A minibinder against the copper chaperone PCu(A)C

The starting design is a helical minibinder of 63 residues that rests its second and third helices against strands and neighbouring loops of PCu(A)C, a copper chaperone from Pseudomonadota. The structures and binding outcomes described here are all computed, and none is measured.

Target sequence: MLRTLFLATAICLAAMTANAHDYKLGELTIQHPWARASAGMAGAGGAFFTIVNGGASDKLLKAEADVSKVVELHTHIKDGEVMRMRQVPDIDVAGGTETKLQPGGLHVMLIGLKAPLKEGQVFPLTLTFEKAGSVTVEVQVQGVASSQPSHGPAVQDKKQEMQHKGH

Starting design: MSEELRRRYERLRRRFIEKYGGRYVAEDPKEYLWMVIMGYLGEDPELVQEAVRIVLEIKEEEQ

Backbone model:
């Protein structure tokens, strides 16, 4: 009885490593596109991913999505102890490098969300590069992160933790 | 940005500061509004939605 349990567990673990989302566009690879779930009546969202550039330097010129009224490219810059948000006209994607869009840095800003972004939702995002052209990626909406310092660590403590029982 | 939108922005900013405090300071109204619509400065639904409307109207004027 115990030996059979060990074999089944090993098989299940092997299946769970294949959920990465990579998208190719010429010499560019767009890795792991995700967005944060919206808390309540949020007016905007952020989308994030990594661009691996195996070719010549390029620029991300724009991003487009139907989930919001406006889509912009933004960054944070450090000003003393404060991180300030800025819009950028494009994002440099240097040849032979990785460029990360991540919380607290470069990101896609989704302004005027048509509906809240919910954990488990997937939506298309079209990225247009100066040289490589355009690619549409599927953005995975993930749970609210504790990296929102203005709201503390225990936000939505009563969120659906009871539902992990497999409904 | 039109004078009318600036007055709406200033009214929104004053109401936001009254409710949540005024620790975040921005010279550009759009920077302040981006922080509001992301929920970083407070989550009052009426104020956040007014901030969204102001940002979208600024965008319209820039076209």
């Amino acid at each position: 009885m115990l030996r059979t349990l060990f074999l089944a567990t090993a098989i299940c673990l092997a299946a769970m490593t294949a959920n990465a989302h990579d998208y190719k566009l010429g010499e560019l690879t767009i890795q792991h596109p995700w967005a944060r779930a919206s808390a309540g009546m949020a007016g905007a969202g952020g989308a994030f991913f990594t661009i691996v550039n195996g070719g010549a330097s390029d620029k991300l010129l724009k991003a487009e999505a139907d989930v919001s009224k406006v889509v912009e490219l933004h960054t944070h810059i450090k000003d003393g102890e404060v991180m300030r948000m800025r819009q950028v006209p494009d994002i440099d994607v240097a040849g032979g490098t990785e460029t990360k869009l991540q919380p607290g840095g470069l990101h896609v800003m989704l302004i005027g969300l048509k509906a809240p972004l919910k954990e488990g939702q997937v939506f298309p995002l079209t990225l247009t590069f100066e040289k490589a052209g355009s690619v549409t990626v599927e953005v995975q909406v993930q749970g609210v992160a504790s990296s929102q310092p203005s709201h503390g660590p225990a936000v939505q403590d009563k969120k659906q933790e009871m539902q992990h029982k497999g409904h | 940005m039109s004078e009318e939108l600036r007055r709406r922005y200033e009214r929104l900013r004053r109401r936001f500061i009254e409710k949540y405090g005024g620790r975040y300071v921005a010279e550009d109204p759009k920077e302040y509004l981006w922080m509001v619509i992301m929920g970083y400065l407070g989550e009052d639904p009426e104020l956040v939605q007014e901030a969204v409307r102001i940002v979208l109207e600024i965008k319209e004027e820039e076209q």

On helix 2, binder Trp34 lies against target His74, Met85, Arg86, Gln87 and Met109. Binder Ile37 and Met38 also meet target Met109, while Glu31 forms salt bridges with target Arg84 and Arg86. Helix 3 runs from target Met41 to Ile111 and Val70, and its Lys59 pairs with target Glu72. Each round makes replacements in the binder and is compared with the current lead, initially this design.

Where Val48 to Ala is made, the binder's predicted affinity falls steeply. Valine, on helix 3, only grazes target Met41 and Gly43, and alanine grazes Ala42. The binder shifts, gaining some packing elsewhere, but its Ile37 loses contact with target Ile111 and a backbone hydrogen bond to Ala44. The branched side chain may help to seat the helices.

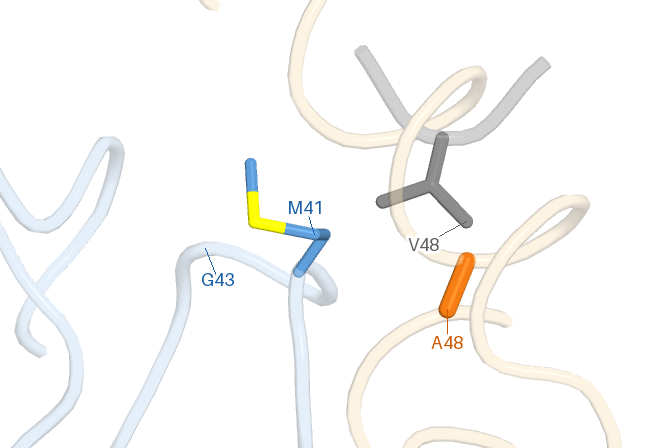
Val48 to Ala beside target Met41 and Gly43, with the old side chain gray, the new one orange and target residues blue. Each close-up shows one of several predicted models, with close polar atoms joined by dashes; the description keeps to bonds found in a majority of the models.

After Lys59 to Tyr, the predicted affinity for the target is lower. Lysine lies against target Val70 and forms a salt bridge with Glu72. Tyrosine keeps Val70, reaches Ile111 and hydrogen bonds to Glu72, while binder Pro45 leaves target Met41. Added packing and a neutral hydrogen bond apparently do not make up for the charge pair.

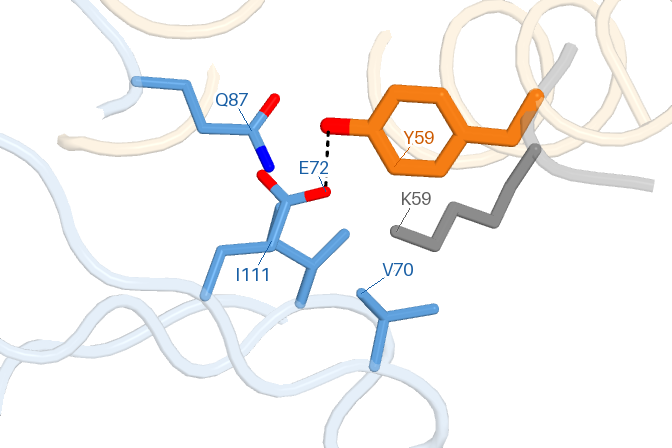
Lys59 to Tyr with target Val70, Glu72, Gln87 and Ile111.

The variant Lys30 to Ser gives a large predicted loss in affinity. Neither side chain at this helix 2 position holds a steady contact with the target, so direct contacts do not explain the result. The binder does move, and its Ile37 and Met38 lose their contacts with target Ala44. Serine favors helices less than lysine does, which could contribute.

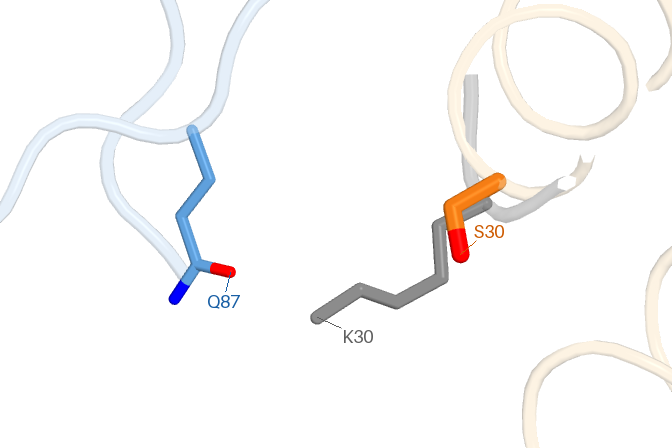
Lys30 to Ser with target Gln87.

Where Glu31 to Tyr and Leu56 to Ser are made together, modelled affinity drops sharply, and the binder has no reliable placement. Tyrosine cannot reproduce the salt bridges to target Arg84 and Arg86. Serine removes the helix 3 side chain that lay against target Lys69 and Val70. Either change could be responsible.

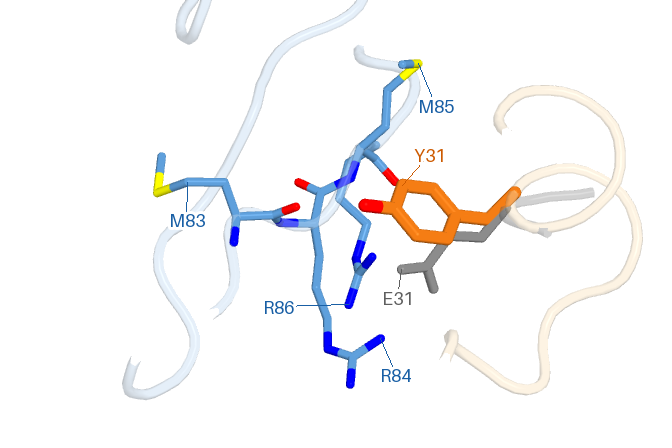
Glu31 to Tyr, laid onto the earlier design's pose, with target Met83, Arg84, Met85 and Arg86.

After Glu31 to Gln and Ile37 to Phe, the expected affinity is much lower, and the complex is too uncertain to read contacts from. Glutamine keeps the length of glutamate without its charge. Phenylalanine puts a bulky ring where isoleucine fits against target Ala44, Met109 and Ile111. Lost attraction and crowding are both plausible, and this pair cannot separate them.

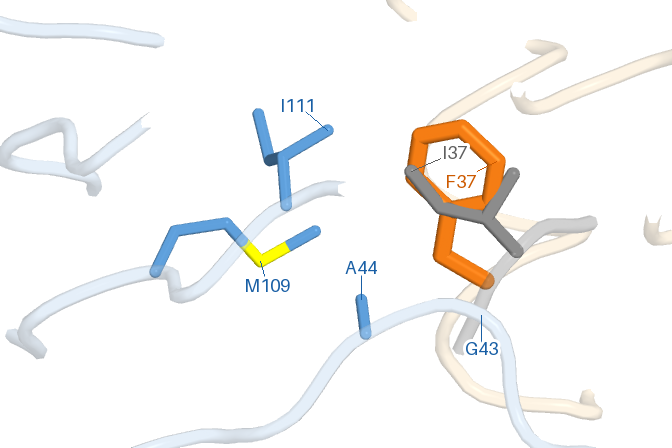
Ile37 to Phe, laid onto the earlier design's pose, with target Gly43, Ala44, Met109 and Ile111.

The variant Glu31 to Asp shows a large predicted loss, again without a dependable binding position. Aspartate retains the negative charge but is one carbon shorter and less suited to a helix. With the neutral replacements already tried, this suggests that the position needs both charge and reach to engage target Arg84 and Arg86.

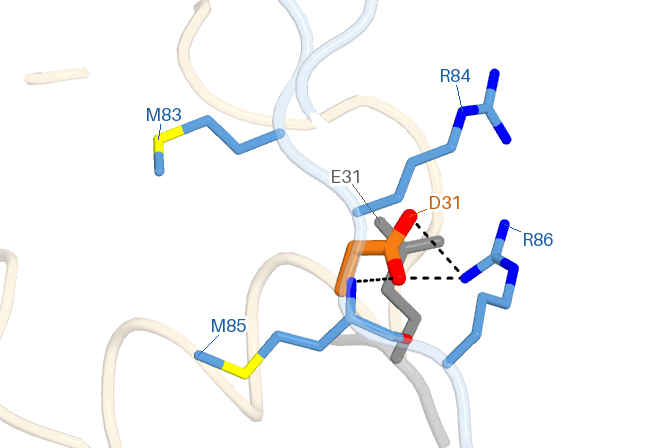
Glu31 to Asp with target Met83, Arg84, Met85 and Arg86.

Where Ala26 to Val and Val55 to Asp are made, computed affinity falls a long way, and no clear docking emerges. Ala26, in the loop before helix 2, only brushes target Arg84, whereas Val55 on helix 3 rests on target Ile111. A carboxylate would suit that nonpolar surface poorly, although the larger loop residue may also play a part.

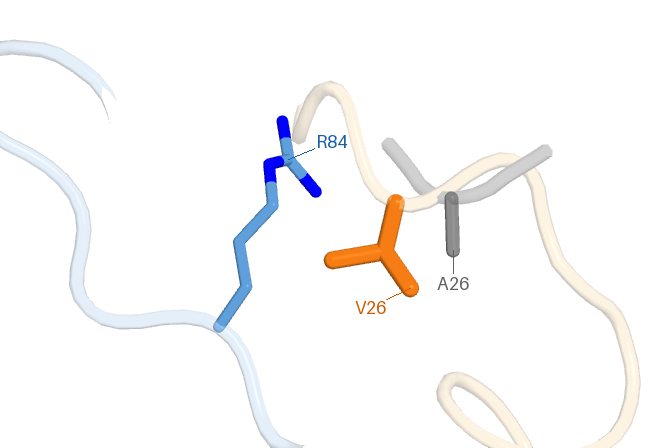
Ala26 to Val, laid onto the earlier design's pose, with target Arg84.

After Trp34 to Tyr and Gly39 to Asp, the predicted affinity is about the same. The smaller ring keeps target His74, Met85 and Met109 but gives up Arg86 and Gln87. Aspartate, at the end of helix 2, skims target Pro149, where glycine had no steady partner. The binder shifts, its Met38 gains target Met85, and its Glu31 loses the salt bridge to Arg84. Gains and losses may cancel, and the starting design remains the current lead.

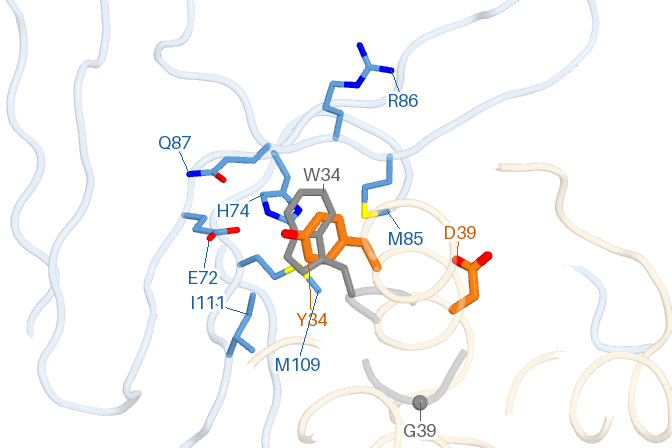
Trp34 to Tyr and Gly39 to Asp, with target Glu72, His74, Met85, Arg86, Gln87, Met109 and Ile111.

The variant Met38 to Gln brings a heavy predicted loss in affinity and leaves the binder's position unresolved. Methionine extends from helix 2 onto target Ala44, Gly45 and Met109. Glutamine is similar in size, but its amide probably finds little in this largely nonpolar patch to replace the water it would shed.

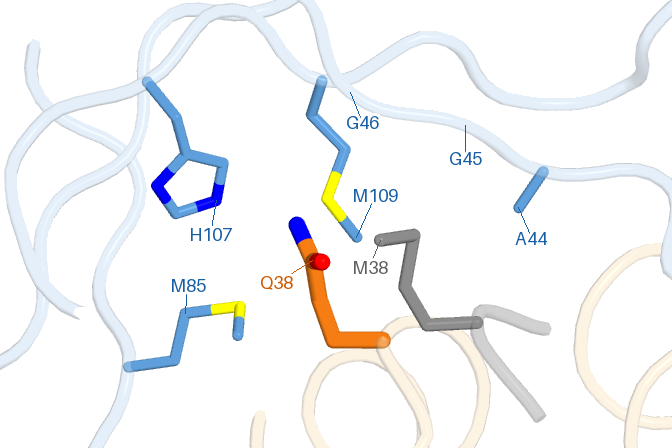
Met38 to Gln with target Ala44, Gly45, Gly46, Met85, His107 and Met109.

Where Lys59 to Met is made, predicted affinity declines severely, with no trustworthy arrangement of the complex. Methionine could still lie along target Val70 but offers Glu72 no charge. Tyrosine, which does hydrogen bond to Glu72, cost less, so the position seems to need a polar partner for that carboxylate, preferably a positive one.

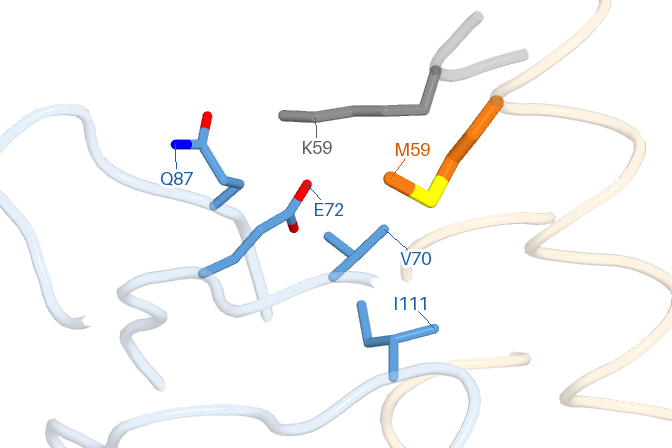
Lys59 to Met with target Val70, Glu72, Gln87 and Ile111.

After Trp34 to Phe, the modelled affinity is lower. Like tyrosine, phenylalanine keeps target His74, Met85 and Met109 and loses Arg86 and Gln87. The binder shifts, and some packing is gained, but backbone hydrogen bonds from binder Val25 to target Arg84 and from binder Ile37 to target Ala44 disappear. A ring with neither the breadth of tryptophan nor a polar group may hold this site less well.

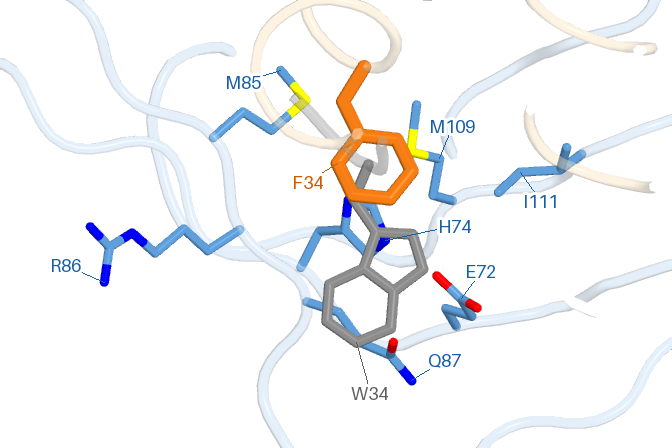
Trp34 to Phe with target Glu72, His74, Met85, Arg86, Gln87, Met109 and Ile111.

The variant combining Glu31 to Arg and Val48 to Thr gives a large predicted loss, and its placement is uncertain. Arginine sets a positive charge opposite target Arg84 and Arg86, where repulsion is likely. Threonine keeps the shape of valine but adds a hydroxyl near target Met41 and Gly43. Both positions have proved sensitive alone, so the loss cannot be assigned to one.

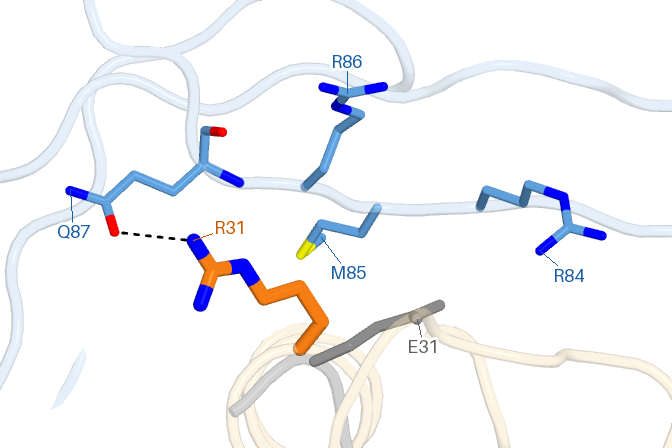
Glu31 to Arg with target Arg84, Met85, Arg86 and Gln87.

Where Trp34 to Tyr and Gly42 to Tyr are made, the binder's predicted affinity climbs. Tyr34 gives up target Arg86 and Gln87, keeps His74, Met85 and Met109, and this time hydrogen bonds to Glu72. Gly42, in the loop between helices 2 and 3, had no steady contact. Tyr42 lies against target Arg36, Ala39 and Val144 and hydrogen bonds to the backbone of Ala37. The binder shifts, and its Met38 gains target Met85 while Ile37 loses its backbone bond to target Ala44. The added loop contacts are a plausible source of the gain, though neither tyrosine is tested alone. Both are carried forward in the current lead.

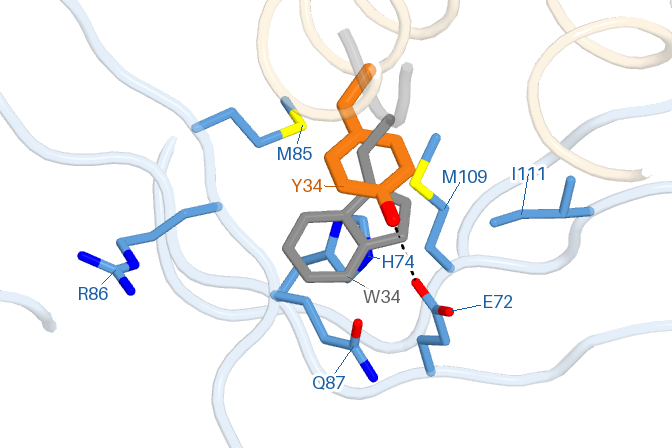
Trp34 to Tyr with target Glu72, His74, Met85, Arg86, Gln87, Met109 and Ile111.

After Tyr24 to Thr and Tyr34 to Trp, the expected affinity is lower than that of the current lead. Neither residue at loop position 24 touches the target steadily. Tryptophan recovers target Arg86 and Gln87 but lacks the hydrogen bond to Glu72. Binder Met38 also leaves target Gly45, and binder Lys59 loses a hydrogen bond to target Gln87. This is consistent with Tyr34 suiting the current lead better, although Thr24 could act through the fold.

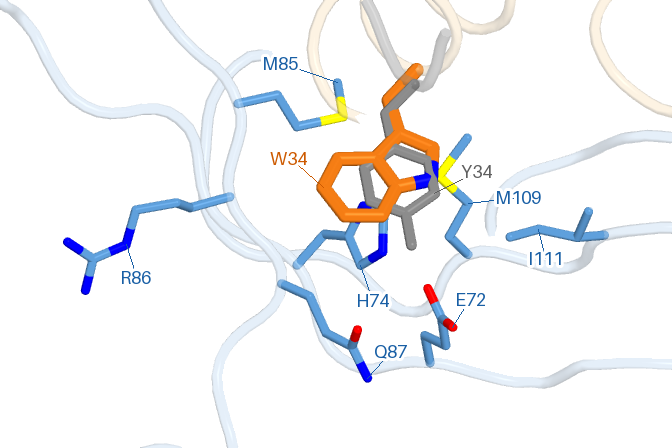
Tyr34 to Trp with target Glu72, His74, Met85, Arg86, Gln87, Met109 and Ile111.

The variant Ala51 to Gly yields a predicted gain in affinity and becomes the current lead. Neither residue at this helix 3 position has a steady target contact. The binder shifts, and its Lys59 loses the hydrogen bond to target Gln87, so the contacts do not account for the gain. Glycine usually destabilizes a helix, but removing the methyl group might let the helices settle differently.

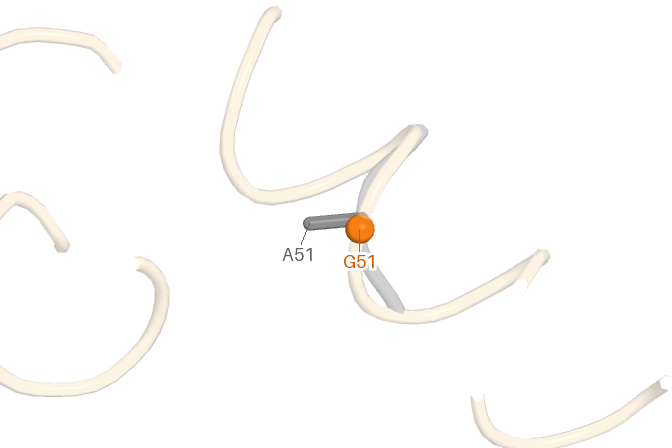
Ala51 to Gly, with no target residue close enough to be drawn.

Where Tyr24 to Phe and Met35 to Ser are made, predicted affinity is roughly preserved. Phenylalanine lightly touches target Val82 and Met83, where tyrosine had no steady contact. On helix 2, serine trades the packing of methionine against target Arg84 and Met85 for a hydrogen bond to the Met85 backbone. The exchange may be about even, and neither replacement is carried forward.

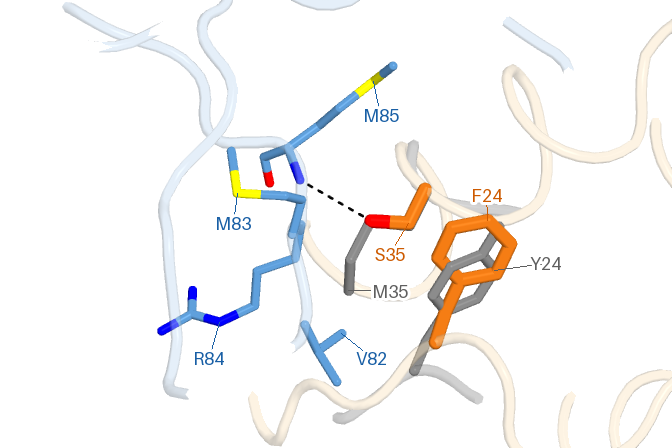
Met35 to Ser and Tyr24 to Phe, with target Val82, Met83, Arg84 and Met85.

The best design overall carries Trp34 to Tyr, Gly42 to Tyr and Ala51 to Gly. Its predicted affinity is far above that of the starting design, and its interface is modelled with confidence.

Final design: MSEELRRRYERLRRRFIEKYGGRYVAEDPKEYLYMVIMGYLYEDPELVQEGVRIVLEIKEEEQ

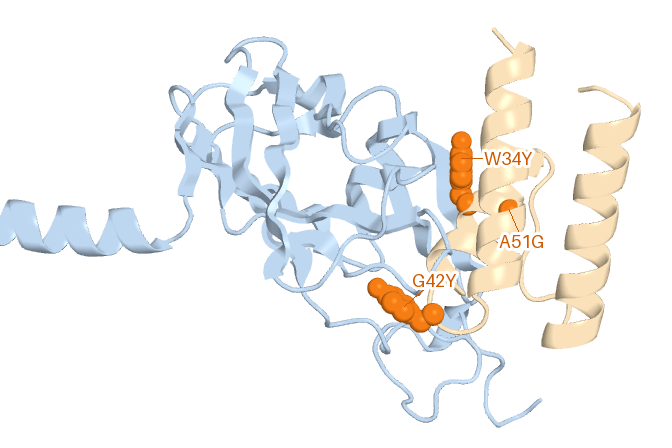
The whole final complex, with the target pale blue, the binder pale orange and the side chains that differ from the start as orange spheres.

For this target, the predictions favor a largely nonpolar centre with well-placed polar groups around it. Binder position 34 suits an aromatic ring with a hydrogen bond donor, lying on target His74, Met85 and Met109, and tyrosine can also reach Glu72. Methionine is favored at 38, against target Gly45, Met85 and Met109. Binder Ile37, Val55 and Leu56 supply aliphatic packing on target Met109, Ile111 and Val70, though these positions are varied only in pairs. Around this centre, the predictions favor lysine at 59 opposite target Glu72, valine at 48 beside target Ala42, and, together with Tyr34, a tyrosine at 42 reaching target Arg36 and the backbone of Ala37. Glutamate is preferred at 31, even though in the final design it only lies against target Arg86.

The predictions argue against a polar amide at 38, phenylalanine at 34, removing the charge at 59, and shortening the side chain at 31 or 48. Neutral or positive residues at 31 and polar ones at 55 and 56 also look unfavorable, on the weaker evidence of paired replacements. Positions without steady contact matter too, with lysine favored over serine at 30 and glycine over alanine at 51.